Scientist: The surface this nanobody covers is a patch of loops and helices, with an edge of strand, on a putative ABC transporter ATP-binding protein from Bacteroidota.

The target sequence is MLLKIHNATLGYPQKEVLKNVSLELHTDKTTCILGKNGAGKTTLFKSVLGILPLLKGTISLDGKNIGEWNRRQFARAVAYVPQARSLPFPFTVFDVVLFGRTAHLSVFSSPRKKDRMIAEECLEKLQITYLKDRVFTQLSGGEQQMVIVARALAQQPSFLIMDEPTSSLDFGNQLKIINQVNKLKNDSLGILMATHSPDHAFMCEADVAVIHNGMIWKQGDSKEVITEEVLKDIYDVNVKICTASAESSRKICLPVLD

The starting nanobody is QLQLVESGGGLVQAGGSLRLSCTASGSAYVMGWFRQGPGKEREFVASIIVIEGKLYYVDSVKGRFTISRDNAKNTLYLQMNSLKSEDTAVYYCAAATNLLYLRYDHWGKGTRVTVSS

Computed backbone of the complex, before any changes:
């Protein structure tokens, strides 16, 4: 499937946030969004989710404008993994994952046996079945993040939007999330991920879109777009970009310390 | 825009009972009750996952309070029995209509419950 943003202006009637946005998301590909906090990453995500109407331009899914889609059908196709911001919920992990099935149910319909089976399969896919009966709010941040990914998968989407999924996680949990992103890409899932880490974009072998100065400033293969100069311009840092080893084409980002 | 209107609050003697009601103008995936006592932060009391009928309670009210829902009237209830002075609070109805953020996104204005000793 193809989700296409074409010459779009994103934002609010009195405040344009991003202009002339053109971006393509393909199933079986990962796209990373780089940019400073406040650059417009969240506005982009709201627009792709169909929550925020465009000021100009179009968003289409398989050639059909998202405004012409049945609202529930589009909502099933695109799942969201937010930055965690919640009041305590005393729900079990299984209940949280089962919430991903609500896009497939009519109002006041109970989950069917099939919906419970799909929720269980999502827990198994992410190797977190051992958490099934735990209370969500009692989990570690890394465990909570994996459960939120499982909930998004239970929706059975074509596209997964992840808003800084490695933020506030320790190194080990960040790598677990990146490994899952790479596995999910191989399942014909299209992934749009906001990250601050150039190394995570390299690890995903992602396409990259750099948001800078109210636009998509650069986009393309991560190896071509993520340069020492680009990182200086967007983050004001000095880095050295090297290959991971003599036998690998994967790039890594080494800080230049003063 | 989902509207939530609470009713049924009042003054009651300790050991007494009250039934709170919350009428909703539309549908939600999760509905619940919160309360805020004098000088305290708002706390969770009880919730229902509407489509499963699955119920959750804070430990301090288990066995005393019962949450229920009348689908035909689109009304959430909280039956409060064996009331104690620490149950004195403004009780708020809350609903989650969007589960993306795992939070209650709609709130009523509240109904006051006072338990005298």
């Amino acid at each position: 499937m193809l989700l296409k943003i074409h010459n779009a202006t994103l934002g609010y009637p009195q405040k344009e946030v991003l202009k002339n946005v053109s971006l393509e998301l393909h199933t079986d590909k990962t796209t990373c969004i780089l940019g400073k906090n406040g650059a417009g990453k969240t506005t982009l995500f709201k627009s792709v989710l169909g929550i925020l109407p465009l000021l100009k331009g179009t968003i289409s899914l398989d050639g059909k404008n998202i405004g012409e889609w049945n609202r529930r059908q589009f909502a099933r196709a695109v799942a969201y993994v937010p930055q965690a911001r919640s009041l305590p919920f005393p729900f079990t992990v299984f209940d949280v994952v089962l919430f991903g099935r609500t896009a497939h149910l009519s109002v006041f319909s109970s989950p069917r046996k099939k919906d419970r089976m799909i929720a269980e399969e999502c827990l198994e896919k992410l190797q977190i079945t051992y958490l099934k009966d735990r209370v969500f709010t009692q989990l570690s941040g890394g465990e909570q993040q994996m459960v939120i990914v499982a909930r998004a998968l239970a929706q059975q989407p074509s596209f997964l939007i992840m808003d800084e999924p490695t933020s506030s996680l320790d190194f080990g949990n960040q790598l677990k999330i990146i490994n899952q992103v790479n596995k999910l890409k191989n399942d014909s899932l299209g992934i749009l991920m906001a990250t601050h880490s150039p190394d995570h974009a390299f690890m995903c072998e992602a396409d990259v879109a750099v948001i800078h100065n109210g636009m998509i400033w650069k986009q393309g293969d991560s190896k071509e777009v993520i340069t020492e100069e680009v990182l200086k311009d967007i983050y004001d840092v000095n880095v050295k970009i090297c290959t991971a080893s003599a036998e690998s084409s994967r790039k890594i980002c080494l800080p230049v310390l003063d | 825009q989902l509207q939530l209107v609470e009713s049924g609050g009042g003054l009651v003697q300790a050991g007494g009972s009250l039934r709170l009601s919350c009428t909703a103008s539309g549908s939600a995936y999760v509905m619940g009750w919160f309360r805020q006592g004098p000088g305290k932060e708002r706390e969770f009391v009880a919730s229902i996952i509407v489509i499963e009928g699955k119920l959750y309670y804070v430990d301090s009210v288990k066995g005393r309070f019962t949450i229920s829902r009348d689908n035909a009237k689109n009304t959430l209830y909280l039956q409060m029995n064996s009331l104690k002075s620490e149950d004195t609070a403004v009780y708020y109805c809350a609903a989650a209509t969007n589960l993306l953020y795992l939070r209650y996104d709609h709130w009523g204005k509240g109904t006051r419950v006072t338990v005298s000793s």

Colleague: Numbering runs sequentially along each chain and follows no antibody scheme. Every structure and binding effect here comes from computation, with nothing measured.

Scientist: What does S27F/L99F do to the binder?

Colleague: It scores below the start, which remains our baseline, the best design so far. Binder S27 only grazes target V107 and F108, while binder L99 rests against target F99 and makes a backbone hydrogen bond to target R151. Two new rings might crowd the interface, but the variant has no reliable pose, and neither substitution can be singled out.

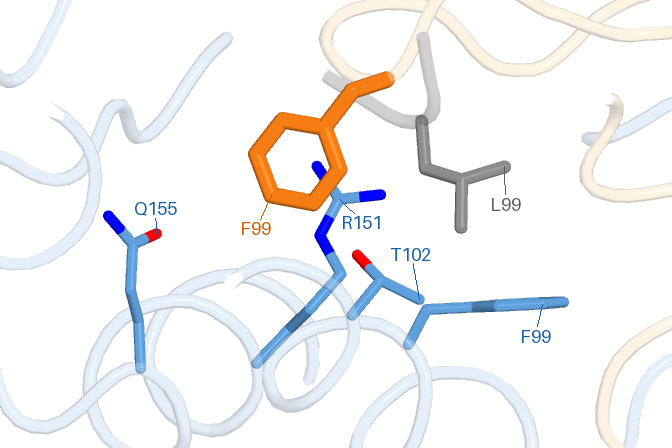
L99F is shown near target F99, T102 and R151, with the old side chain gray, the new one orange and target residues blue. The close-ups each come from a single predicted structure, whose polar contacts are dashed; a bond that most other predictions lack is treated as absent in the text.

Scientist: And L102F on its own?

Colleague: That is predicted to bind worse. Binder L102 sits in a largely hydrophobic pocket formed by target F89, V96, F99, F136, I148 and R151. Phenylalanine is also nonpolar, so its larger, flatter shape may be the problem, though the modelled complex is too uncertain to show it.

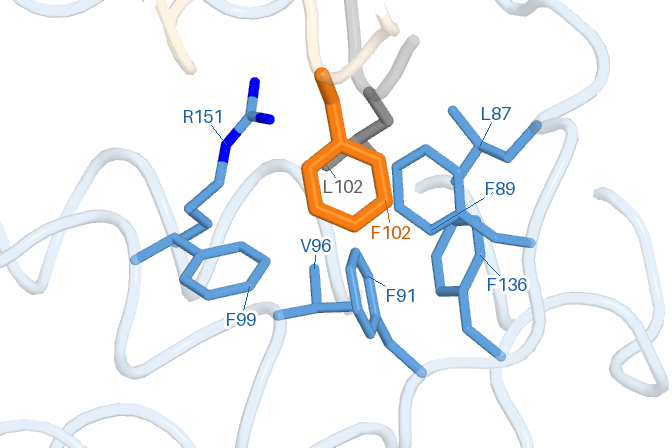
L102F is shown among target F89, V96, F99 and F136.

Scientist: How does Y56L/Y101N fare?

Colleague: The pair scores below the baseline. Binder Y56 lies against target F91 and hydrogen-bonds to target D95, and binder Y101 contacts target Y80 and P82. Leucine cannot make that hydrogen bond, and asparagine offers little nonpolar surface. Either loss could matter, but the new contacts cannot be placed with confidence.

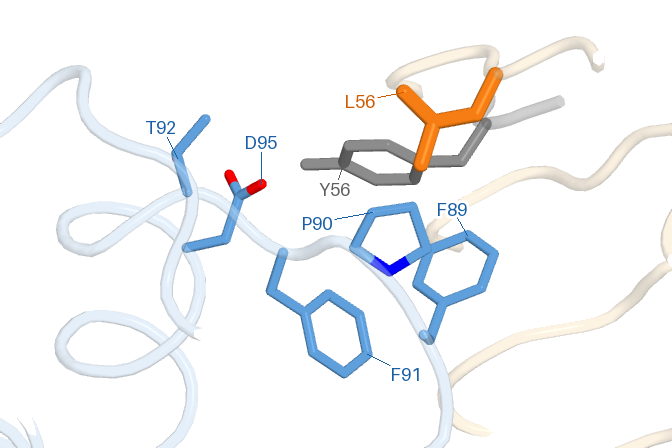
Y56L is shown beside target P90, F91 and D95.

Scientist: What about E52V/Y101M?

Colleague: It scores about level, so the baseline stays. Binder E52 forms a salt bridge with target R116 but also sits near the negative charge of target D95. Valine removes both attraction and repulsion while keeping contact with target P111. Binder M101 only brushes target Y80 and L87. Gains and losses may cancel, though this step cannot separate them.

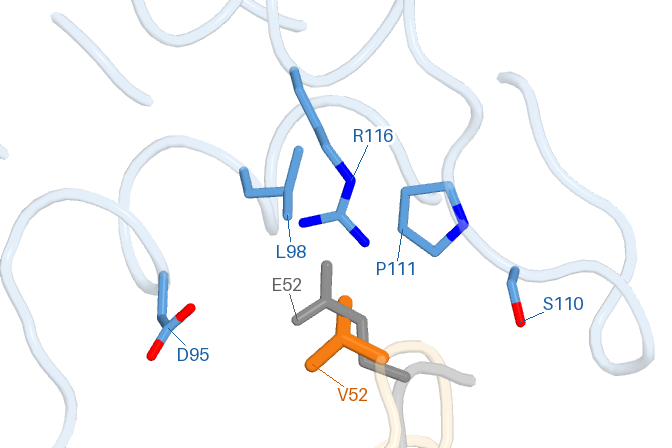
E52V is shown with target D95, P111 and R116.

Scientist: What happens with Y56D/L99F?

Colleague: Predicted binding is worse, and no dependable pose emerges. Aspartate removes the binder ring that covers target F91 and could put a negative charge next to target D95. L99F again replaces the leucine that meets target F99, but it comes with a partner both times, so its own effect is unknown.

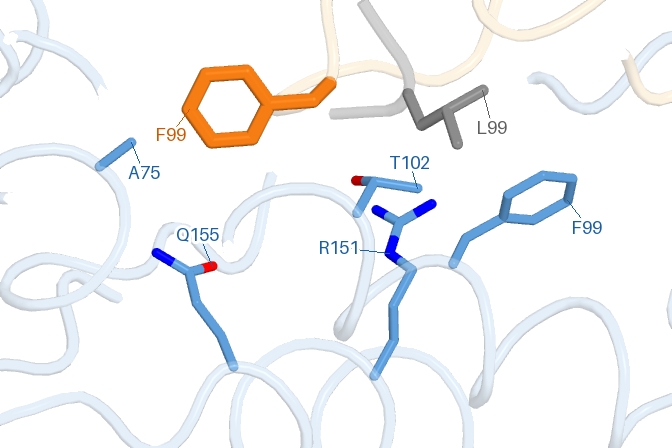
L99F is shown with target F99, R151 and Q155.

Scientist: And S27V/E52Y?

Colleague: This scores far above the start and becomes the baseline. Binder V27 now packs against target F108, which serine hardly reached. Binder Y52 gives up the salt bridge but hydrogen-bonds to the backbone of target D95 and F99, and lies against both, along with target L98 and P111. Added nonpolar contact and relief of charge repulsion plausibly help, but the credit belongs to the pair.

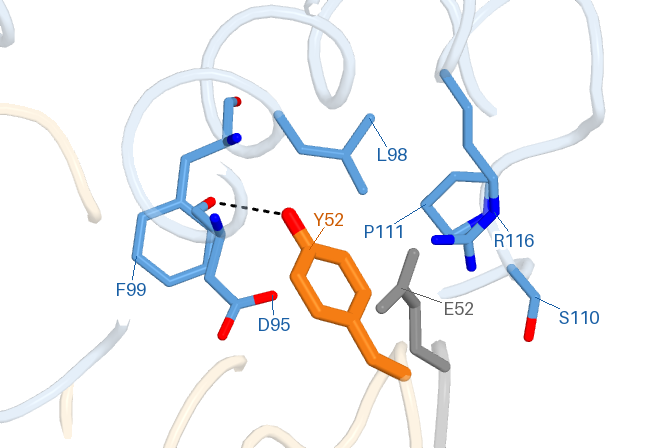
E52Y is shown among target D95, L98, F99, P111 and R116.

Scientist: From there, what does Y52T do?

Colleague: It is predicted to bind worse, so tyrosine stays. Threonine keeps only the contact with target P111, apparently being too short to reach the backbone of target D95 and F99. In this setting, an uncharged residue at binder position 52 does not seem to be enough.

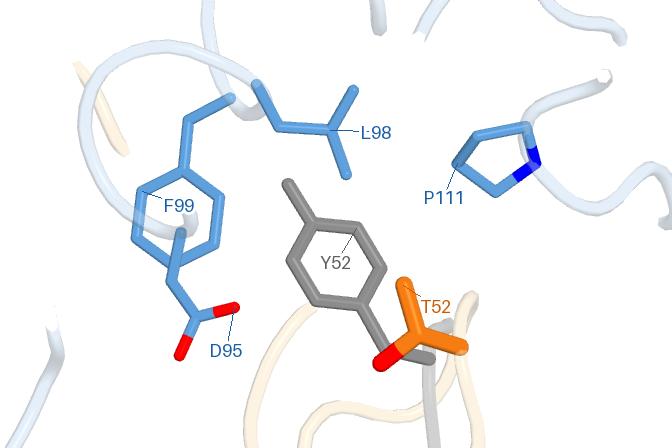
Y52T is shown near target D95, L98, F99 and P111.

Scientist: How about L102I?

Colleague: That step scores far below the baseline. Binder L102 has a backbone hydrogen bond to target S86 and contacts with target V96, F136 and I148. Isoleucine loses all of these, although it touches target F89, F99 and R151. Binder L99 and L100 also lose their backbone hydrogen bonds to target R151. Isoleucine matches leucine in size but branches closer to the backbone, which may spoil the fit and shift the loop. Together with L102F, this suggests the pocket selects for shape.

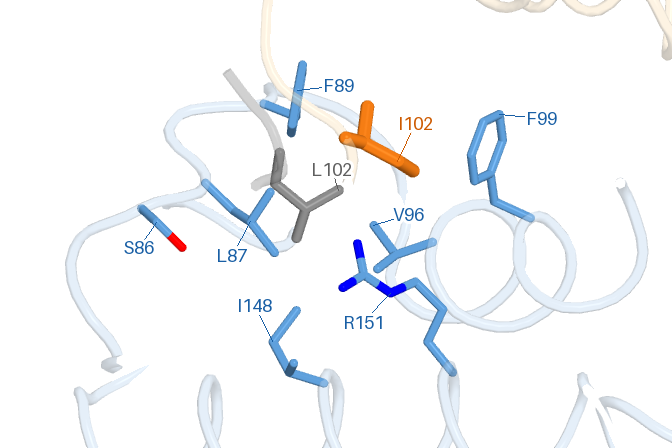
L102I is shown among target S86, F89, V96, F99 and I148.

Scientist: What comes of I51N/Y101I?

Colleague: It is predicted to bind better, and both substitutions carry forward. Binder N51 keeps the backbone hydrogen bond to target S110. Binder I101 still meets target Y80 and picks up the target's own I51, while losing target P82 and the bond to target S86. A polar side chain may suit the serine-rich target loop, or a compact nonpolar one may suit the patch around target Y80. The step does not tell us which.

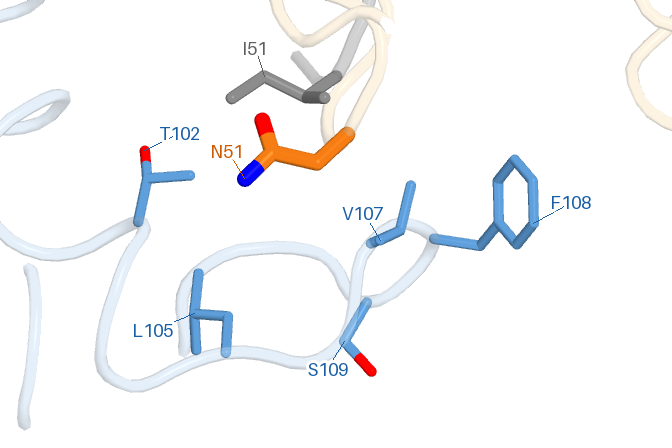
I51N is shown beside target V107, F108 and S109.

Scientist: And Y56N?

Colleague: It scores below the new baseline. Asparagine still touches target P90 and F91, but exchanges the hydrogen bond to target D95 for one to the backbone of target P90. A small amide probably covers those two rings less well than tyrosine does.

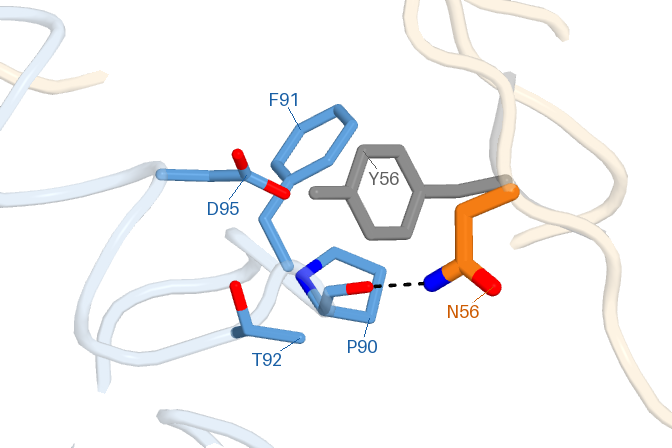
Y56N is shown with target P90, F91 and D95.

Scientist: What does Y29W do?

Colleague: Tryptophan scores above the baseline and is kept. Binder Y29 contacts target F99 and T102, whereas W29 leaves the first of these and spreads across target T102, L105, S106 and V107. The broader ring system seems well suited to covering this loop. Contacts also shift elsewhere, with binder F34 reaching target P88 and binder S47 reaching target F91, so the benefit may not be wholly local.

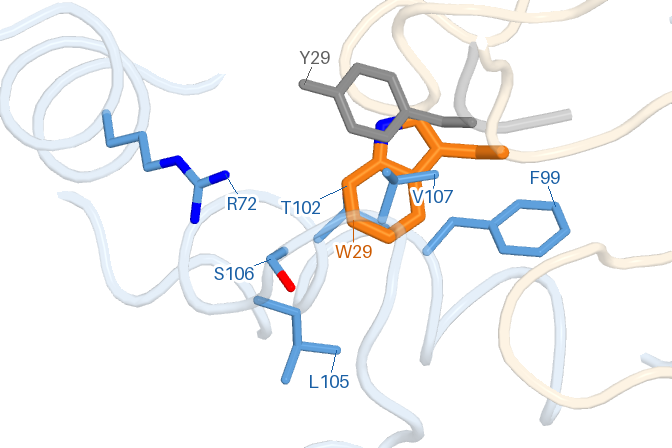
Y29W is shown near target T102, L105, S106 and V107.

Scientist: How does Y56R compare?

Colleague: It is predicted to bind far worse. One might expect arginine to pair with target D95, but no salt bridge appears. Like asparagine, it bonds to the backbone of target P90 instead, while still touching target P90 and F91. Binder S47 loses target F91, and binder A96 and L99 lose target F89. An unpaired charge on this nonpolar patch may be costly, and all the replacements tried here are consistent with a preference for tyrosine.

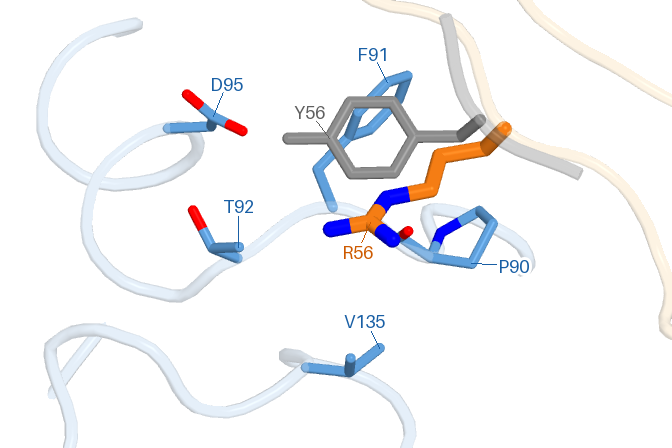
Y56R is shown beside target P90, F91, T92 and D95.

Scientist: And R103Y?

Colleague: Predicted binding is essentially unchanged, so arginine stays. Either side chain only skims target F89, which suggests that binder position 103 contributes little to the interface.

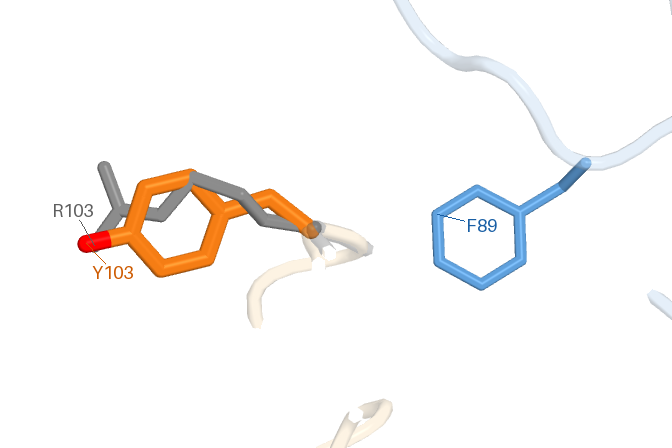
R103Y is shown with target F89.

Scientist: What about Y52E?

Colleague: It scores above the baseline and is carried forward. By now binder Y52 has lost its packing against target L98 and F99, holding just a hydrogen bond to target D95 and contact with target P111. Glutamate keeps the latter and restores the salt bridge to target R116, despite the nearby charge of target D95. Binder N51 also gains a hydrogen bond to the backbone of target V107. The likely reading is that tyrosine beats threonine when well packed, but yields to glutamate once that packing fades. It also cautions against crediting the earlier large gain to E52Y alone.

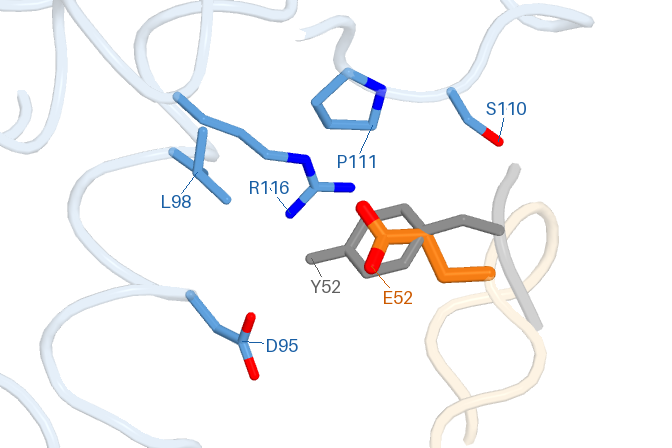
Y52E is shown among target D95, S110, P111 and R116.

Scientist: Which design is best overall?

Colleague: This last one, which carries S27V/Y29W/I51N/Y101I, with binder position 52 back at glutamate. It is predicted to bind far better than the start, and its interface is modelled with confidence.

Its sequence is QLQLVESGGGLVQAGGSLRLSCTASGVAWVMGWFRQGPGKEREFVASIIVNEGKLYYVDSVKGRFTISRDNAKNTLYLQMNSLKSEDTAVYYCAAATNLLILRYDHWGKGTRVTVSS

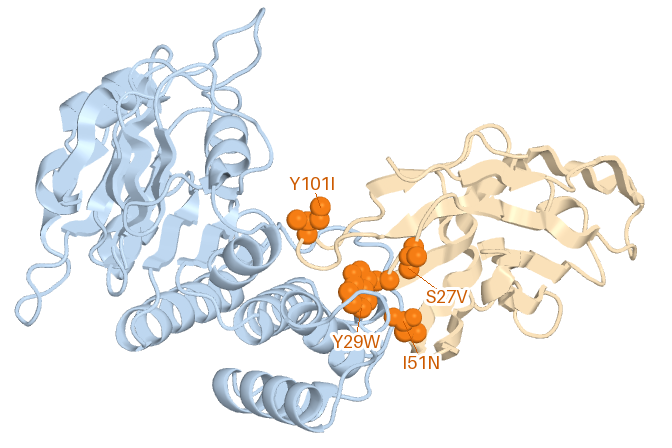
The whole final complex is shown with the target pale blue, the binder pale orange and side chains that differ from the start as orange spheres.

Scientist: So what does this target want from a binder?

Colleague: The predictions favor closely fitted nonpolar contacts supported by a few polar ones. The clearest preferences in the binder are leucine at 102, beside target L87, I148 and R151; tyrosine at 56, covering target P90 and F91 while bonding to target D95; and tryptophan at 29, spanning target T102 to V107.

They also favor binder V27 and N51 along the loop around target V107, and binder I101 against target Y80, though each arrives as half of a pair. Binder E52 and K54 form salt bridges to target R116 and D95 respectively, with the best choice at 52 depending on its surroundings.

They argue against phenylalanine or isoleucine at binder position 102, smaller or charged replacements at 56, and probably anything that pulls the backbone of binder L100 away from target R151.